# Substitutions in a minibinder against CheX

The binder covers a mostly helical surface of CheX, a chemotaxis signal relay protein from Rhodobacterales, where aromatic and aliphatic side chains lie among charged ones.

Target sequence: MDDVLKLPETMDVARARTLFDDLFRRRGTPLTIDASRVEKASALAVEVMVASARQWRSDGISFAIAPMSDAMLETCGGLGLDPGTFMPAHAPIAKEGGAR

Starting binder, 71 residues: SNLTKEEIEEVKKESPGLIEALNALVEKLKEAIESGDEEKIEDLKEQLKVLIEIIKSFFERIAAEIRARKN

This is the structural model for those sequences.
């Protein structure tokens, strides 16, 4: 089971600082960040997560931010970030497709 | 206490995402200055201040790891 870090509804500047410290301590372990509850996110908080995604990928360790709330996606879009930035390097192969 | 040039280069390799984050926020600040949006200017200056503190903390922690490995 992957370790999951749930983000609060507000990822302000102070929480972005706390998030960075927590992510630094978790380096070397697989991680999933659950951003489904996020209603407000500072650009700083998003950029901290982007930096972490690059670090985990460089280390060859699984990292993902999933799911993302609409507010989180909107903030990423406003920063010009590709949603794929947060996808794991070994993306799951979805053989089932969308046939429901 | 002070990092050698070689150690600085190693820290820079470990922090490309933070440098990109810094550049991204600086670009947003430039846009706000050009548009004269004073509220956004002050908001981005505050965020940049905290990001610089984060970068300093990261450099200090990586430097400590490098020194520990040299032990």
């Amino acid at each position: 089971m992957d370790d999951v870090l749930k983000l609060p509804e507000t990822m302000d500047v102070a929480r972005a600082r706390t998030l960075f410290d927590d992510l630094f301590r978790r380096r070397g372990t697989p991680l999933t960040i659950d951003a489904s509850r996020v209603e407000k996110a500072s650009a700083l908080a998003v950029e901290v997560m982007v930096a972490s995604a690059r670090q985990w990928r460089s280390d060859g360790i699984s990292f993902a931010i999933a799911p993302m709330s609409d507010a989180m996606l909107e903030t990423c879009g406003g920063l010009g970030l590709d949603p794929g930035t947060f996808m794991p390097a070994h993306a799951p192969i979805a053989k089932e497709g969308g046939a429901r | 206490s002070n990092l050698t040039k070689e150690e600085i280069e190693e820290v820079k390799k470990e922090s490309p995402g933070l440098i990109e984050a810094l550049n991204a926020l600086v670009e947003k600040l430039k846009e706000a200055i050009e548009s004269g949006d004073e509220e956004k200017i002050e908001d981005l200056k505050e965020q940049l201040k905290v990001l610089i503190e984060i970068i300093k903390s990261f450099f200090e922690r990586i430097a400590a790891e490098i020194r520990a490995r040299k032990n």

All structures and outcomes here are computed from models of the interface, not measured. Each mutant is built on and compared with the best design so far, called the reference. Residues belong to the binder unless marked as the target's.

## Asn for Lys28, Ser for Phe58

Asparagine goes in place of Lys28 (helix 2), which touches target Gly78 and Leu79, and serine in place of Phe58 (helix 3), which rests against target Phe20 and Phe24. With both present, predicted binding is weaker than for the reference. No reliable pose emerges, but the shorter side chains may cover less hydrophobic surface.

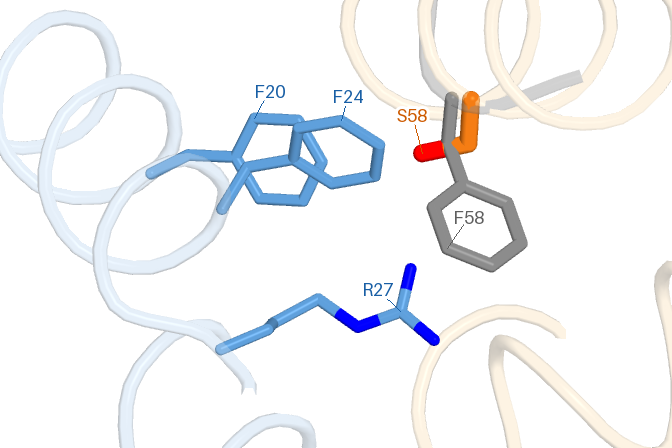
Serine (orange) in place of Phe58 (gray), overlaid on the reference pose, with target Phe20, Phe24 and Arg27 (blue). The close-ups each come from a single predicted structure, whose polar contacts are dashed; the text follows the consensus of the predictions, so the two can differ.

## Thr for Val50, Lys for Leu51, Ile for Glu53, Lys for Arg61

On helix 3, Val50 and Leu51 meet target Leu44, while Glu53 and Arg61 form salt bridges with target Arg17 and Asp21. Carrying these substitutions, the binder forms a far weaker predicted interaction than the reference. Its placement is uncertain; burying polar groups and losing a charge pair could both contribute.

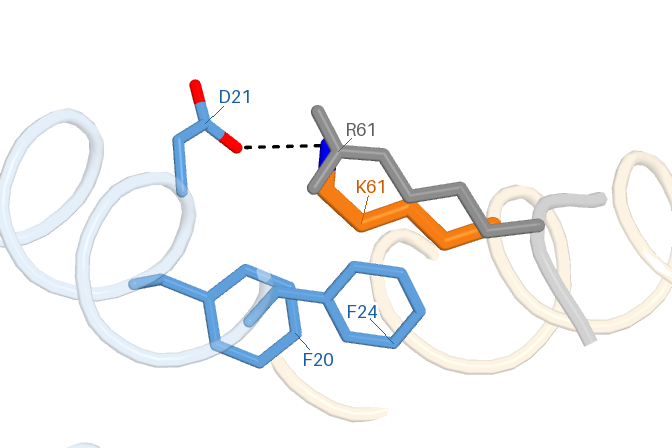
Lysine in place of Arg61, with target Phe20, Asp21 and Phe24.

## Met for Leu18, Asn for Ala21, Ile for Val50, Leu for Ile62

The original residues touch target Ala51, Glu47, Val13 and Phe24, respectively. The short version: much worse predicted binding. With no dependable pose, crowding by the larger side chains is only a guess.

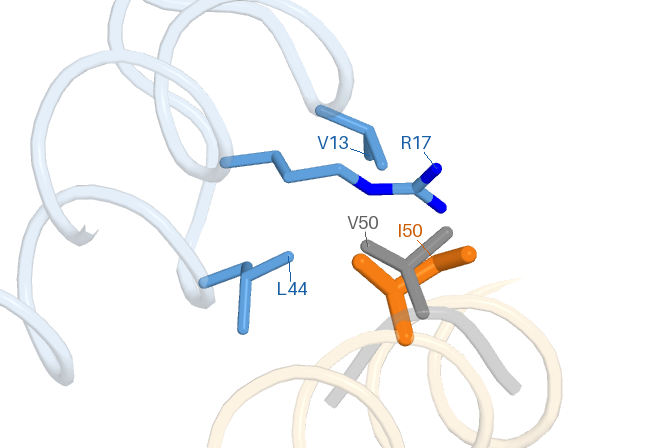
Isoleucine in place of Val50, with target Val13, Arg17 and Leu44.

## Leu for Glu20

Leucine goes in place of Glu20, the helix 2 salt-bridge partner of target Arg54. This mutant looks like a worse binder than the reference in the prediction. Its contacts are unresolved, but leucine cannot pair with arginine's charge, which probably explains the loss.

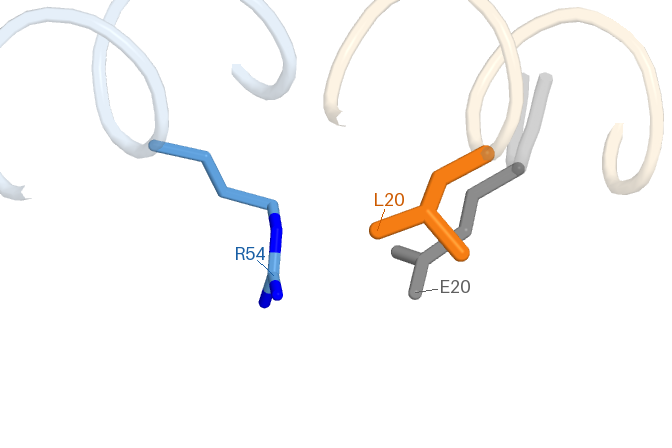
Leucine in place of Glu20, with target Arg54.

## Leu for Ile54

Ile54, on helix 3, lies against target Arg17 and Phe20. If leucine takes its place, binding is predicted to go up, and this mutant becomes the reference. Leu54 keeps the contact with target Phe20, and Ala24 now meets target Glu47. Moving the side chain's branch away from the backbone may let the helices settle better.

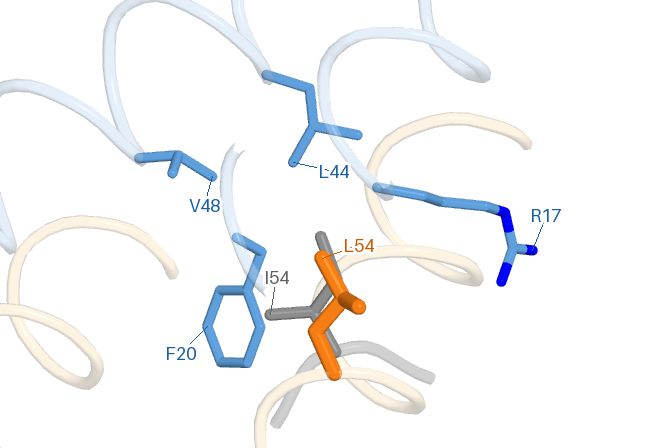
Leucine in place of Ile54, with target Arg17, Phe20, Leu44 and Val48.

## Arg for Gly17, Ala for Glu53, Ala for Leu54, Ile for Arg61

Gly17, on helix 2, grazes target Ala51 and Arg54, while Glu53, Leu54 and Arg61 engage target Arg17, Phe20 and Asp21, respectively. Swap in all four and the binder ends up far weaker in the model, with no settled pose. Removing two salt bridges and a hydrophobic contact is a plausible cause.

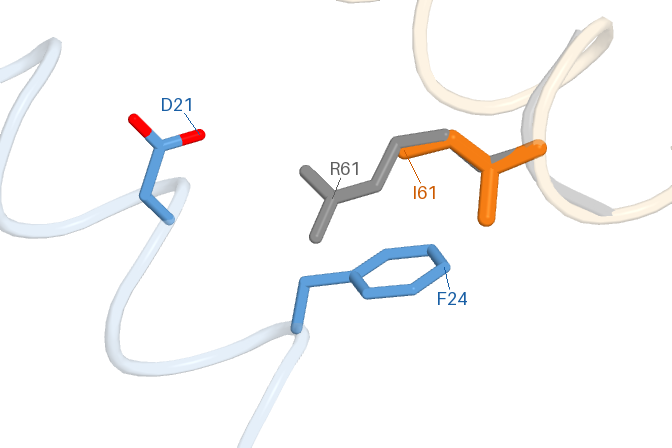
Isoleucine in place of Arg61, overlaid on the reference pose, with target Asp21 and Phe24.

## Asp for Ser15, Gly for Leu25, His for Gln47, Leu for Glu65

Loop residue Ser15 brushes target Gln55, and Glu65 pairs with target Arg27. Leu25 (helix 2) covers target Ala43, Leu44 and Glu47, and Gln47 (helix 3) hydrogen-bonds to the backbone of the first two. With these substitutions, computed binding is far weaker than for the reference. No trustworthy pose results; glycine may cost packing and helix stability, and histidine may miss the hydrogen bonds.

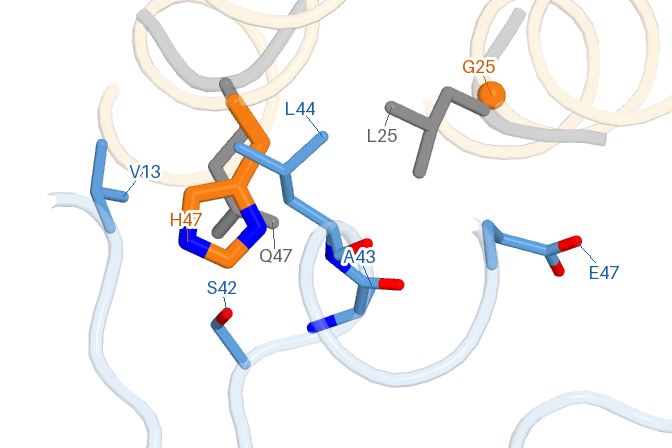
Histidine in place of Gln47 and glycine in place of Leu25, overlaid on the reference pose, with target Ala43, Leu44 and Glu47.

## Thr for Glu20, Asp for Leu25, Glu for Phe58, Lys for Arg61

Glu20 and Arg61 pair with target Arg54 and Asp21, Leu25 adjoins target Glu47, and Phe58 meets target Phe20 and Phe24. Carrying this set, the binder has a far weaker modelled interaction than the reference. The geometry is uncertain, though Asp25 could repel target Glu47.

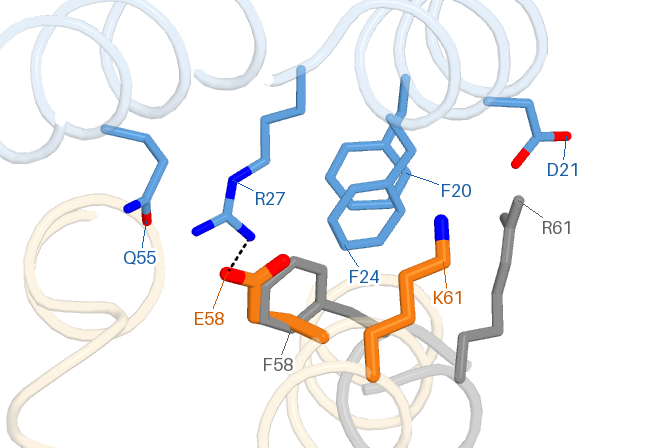
Glutamate in place of Phe58 and lysine in place of Arg61, with target Phe20, Asp21 and Phe24.

## Thr for Ser15, His for Ala24, Phe for Leu51, Glu for Phe58

Ser15 skims target Gln55, Ala24 (helix 2) touches target Glu47, Leu51 target Leu44, and Phe58 target Phe20 and Phe24. In short, better binding is expected, and all four substitutions enter the reference.

His24 hydrogen-bonds to target Glu47 and the backbone of target Leu79, and also contacts target Leu81. Phe51 spans target Phe20, Leu44 and Glu47, while Glu58 still lies against both target phenylalanines. Arg61 loses its salt bridge and Lys28 its bond to target Gly78. The new rings may outweigh these losses, but no substitution is isolated.

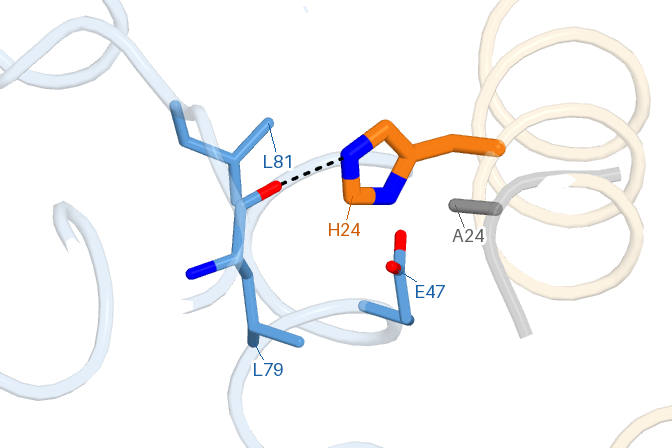
Histidine in place of Ala24, with target Glu47, Leu79 and Leu81.

## Arg for Ala21, Asp for Ile62

Ala21 (helix 2) nestles against target Glu47, Val50 and Ala51; Ile62 (helix 3) just reaches target Arg27. This mutant looks far worse than the reference in predicted binding. It cannot be placed reliably, perhaps because arginine overfills alanine's space.

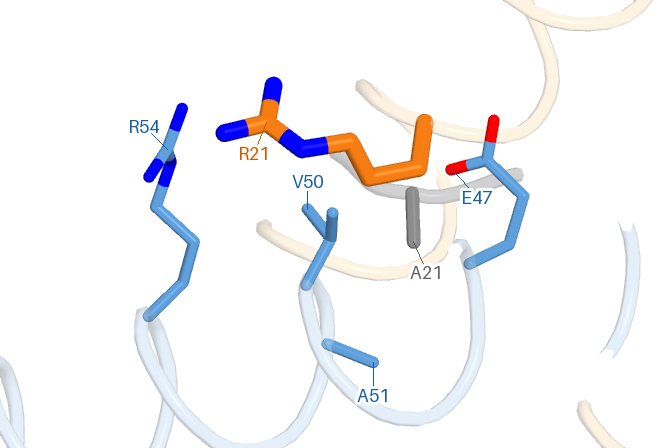
Arginine in place of Ala21, overlaid on the reference pose, with target Glu47, Val50, Ala51 and Arg54.

## Arg for Leu25

Leu25 now leans on target Glu47. If arginine takes its place, computed binding drops sharply and no clear pose remains. Despite the nearby negative charge, this position seems to need hydrophobic packing.

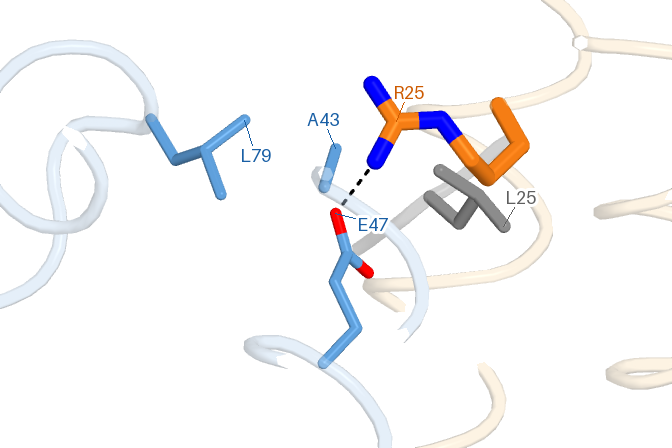
Arginine in place of Leu25, with target Ala43, Glu47 and Leu79.

## Gly for Ala21

Glycine in place of Ala21 removes the methyl group beside target Glu47, Val50 and Ala51. Swap it in and the binder ends up weaker in the prediction. Gly21 only grazes target Glu47, and Phe51 loses target Phe20. The methyl probably fills a small hollow and steadies the helix.

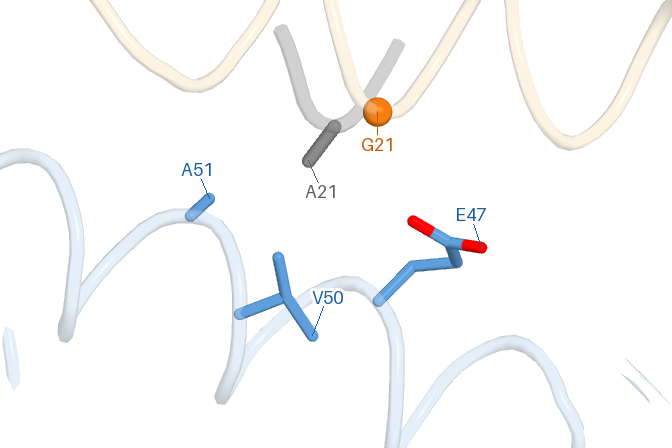
Glycine in place of Ala21, with target Glu47, Val50 and Ala51.

## Trp for Glu14, Gln for Leu25

Glu14, on helix 1, makes backbone hydrogen bonds to target Arg27 and Gln55, and Leu25 contacts target Glu47. With both substitutions, predicted binding is far weaker than for the reference. The pose is undetermined; tryptophan's bulk or glutamine's polarity could be responsible.

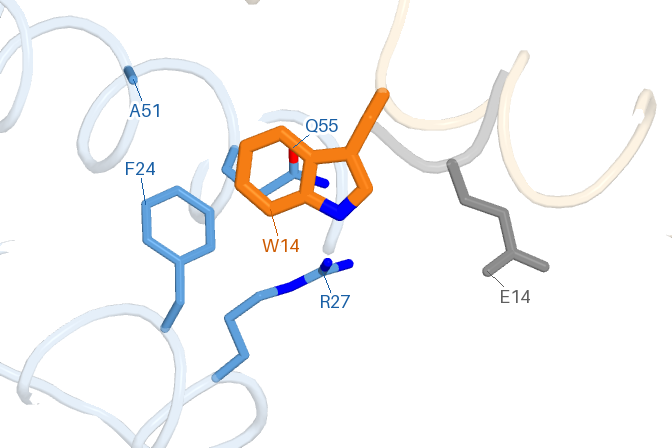
Tryptophan in place of Glu14, overlaid on the reference pose, with target Phe24, Arg27 and Gln55.

## Phe for Pro16, Tyr for Leu18, Met for Leu54, Asp for Glu58

Pro16, on helix 2, lightly touches target Gln55 and Ser58, while the other three surround target Phe20. Carrying these substitutions, the binder forms a far weaker computed interaction than the reference. Tyr18 hydrogen-bonds to target Ser52, and Glu14 and Arg61 regain salt bridges, but Ala21 loses target Val50 and Phe51 loses target Phe20. These mixed changes do not explain so large a drop.

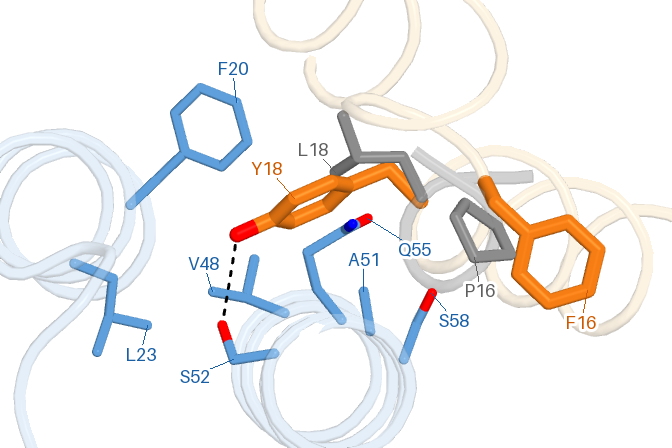
Tyrosine in place of Leu18 and phenylalanine in place of Pro16, with target Phe20, Ala51, Ser52 and Gln55.

## Phe for Leu25, Ala for Lys28

Leu25 meets target Glu47, and Lys28 lies on target Leu79, hydrogen-bonding to its backbone. The short version: much better predicted binding, making this mutant the reference.

Phe25 covers target Ala43, Leu44 and Glu47, while Ala28 scarcely reaches target Leu79. Lys40 gains a hydrogen bond to the backbone of target Gly78, and Phe51 trades target Phe20 for target Val48. The ring plausibly fills more space, with alanine making room, although neither substitution is tested alone.

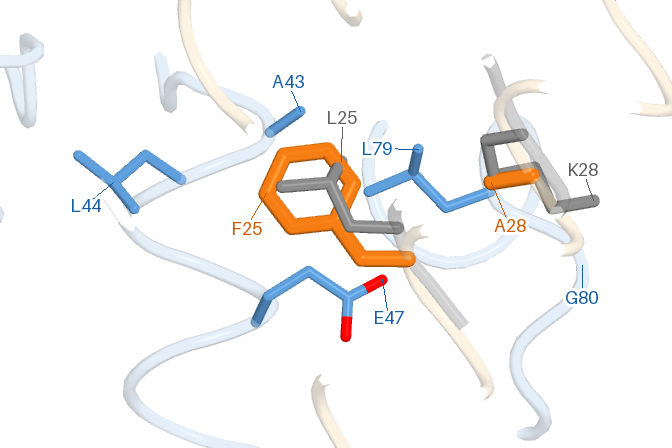
Phenylalanine in place of Leu25 and alanine in place of Lys28, with target Ala43, Leu44, Glu47 and Leu79.

## Ala for Val11, Glu for Lys56

Neither Val11 (helix 1) nor Lys56 (helix 3) touches the target consistently. In the model, this mutant looks like neither a better nor a worse binder, and the reference stays. Phe25 loses target Ala43, but the new residues remain off the interface, which probably explains the tie.

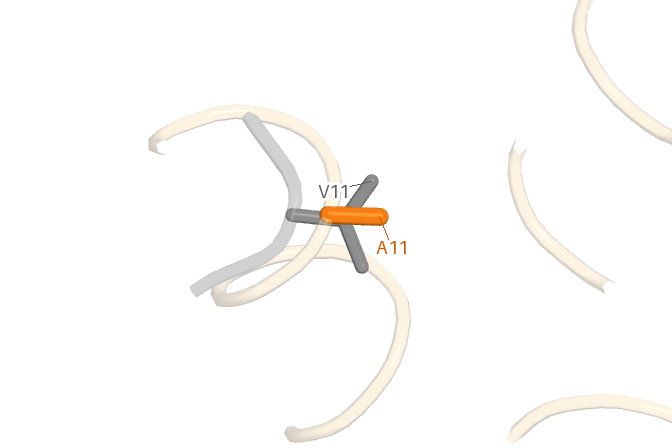
Alanine in place of Val11, with no target residue near enough to draw.

## What CheX wants from a binder

The best design is predicted to bind far better than the start. It carries Thr15, His24, Phe25, Ala28, Phe51, Leu54 and Glu58.

Final sequence: SNLTKEEIEEVKKETPGLIEALNHFVEALKEAIESGDEEKIEDLKEQLKVFIELIKSEFERIAAEIRARKN

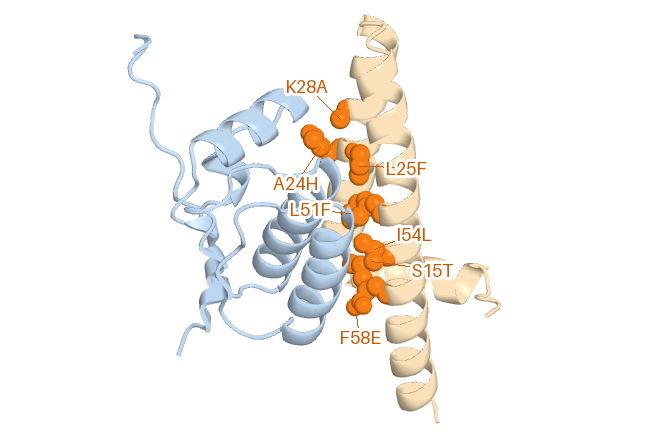
The final complex, with the target pale blue, the binder pale orange and the changed side chains as orange spheres.

The predictions favor a hydrophobic center with polar anchors. Around target Leu44 and Glu47, they favor aromatic rings at binder positions 25 and 51, a hydrogen-bonding histidine at 24 and alanine at 28, though all of these arrive in combinations. Single substitutions support leucine at 54 against target Phe20, alanine at 21 against target Val50 and Ala51, and glutamate at 20 opposite target Arg54.

The favored interface also keeps Gln47 bonded to the target's backbone, Val50 against target Val13, and Glu53 paired with target Arg17. Leu18 and Glu58 cover target Phe20 and Phe24, so position 58 need not be aromatic.

The predictions disfavor arginine at 25, glycine at 21 and leucine at 20. Combined mutants also suggest avoiding glycine or other polar residues at 25, and larger polar side chains at 21.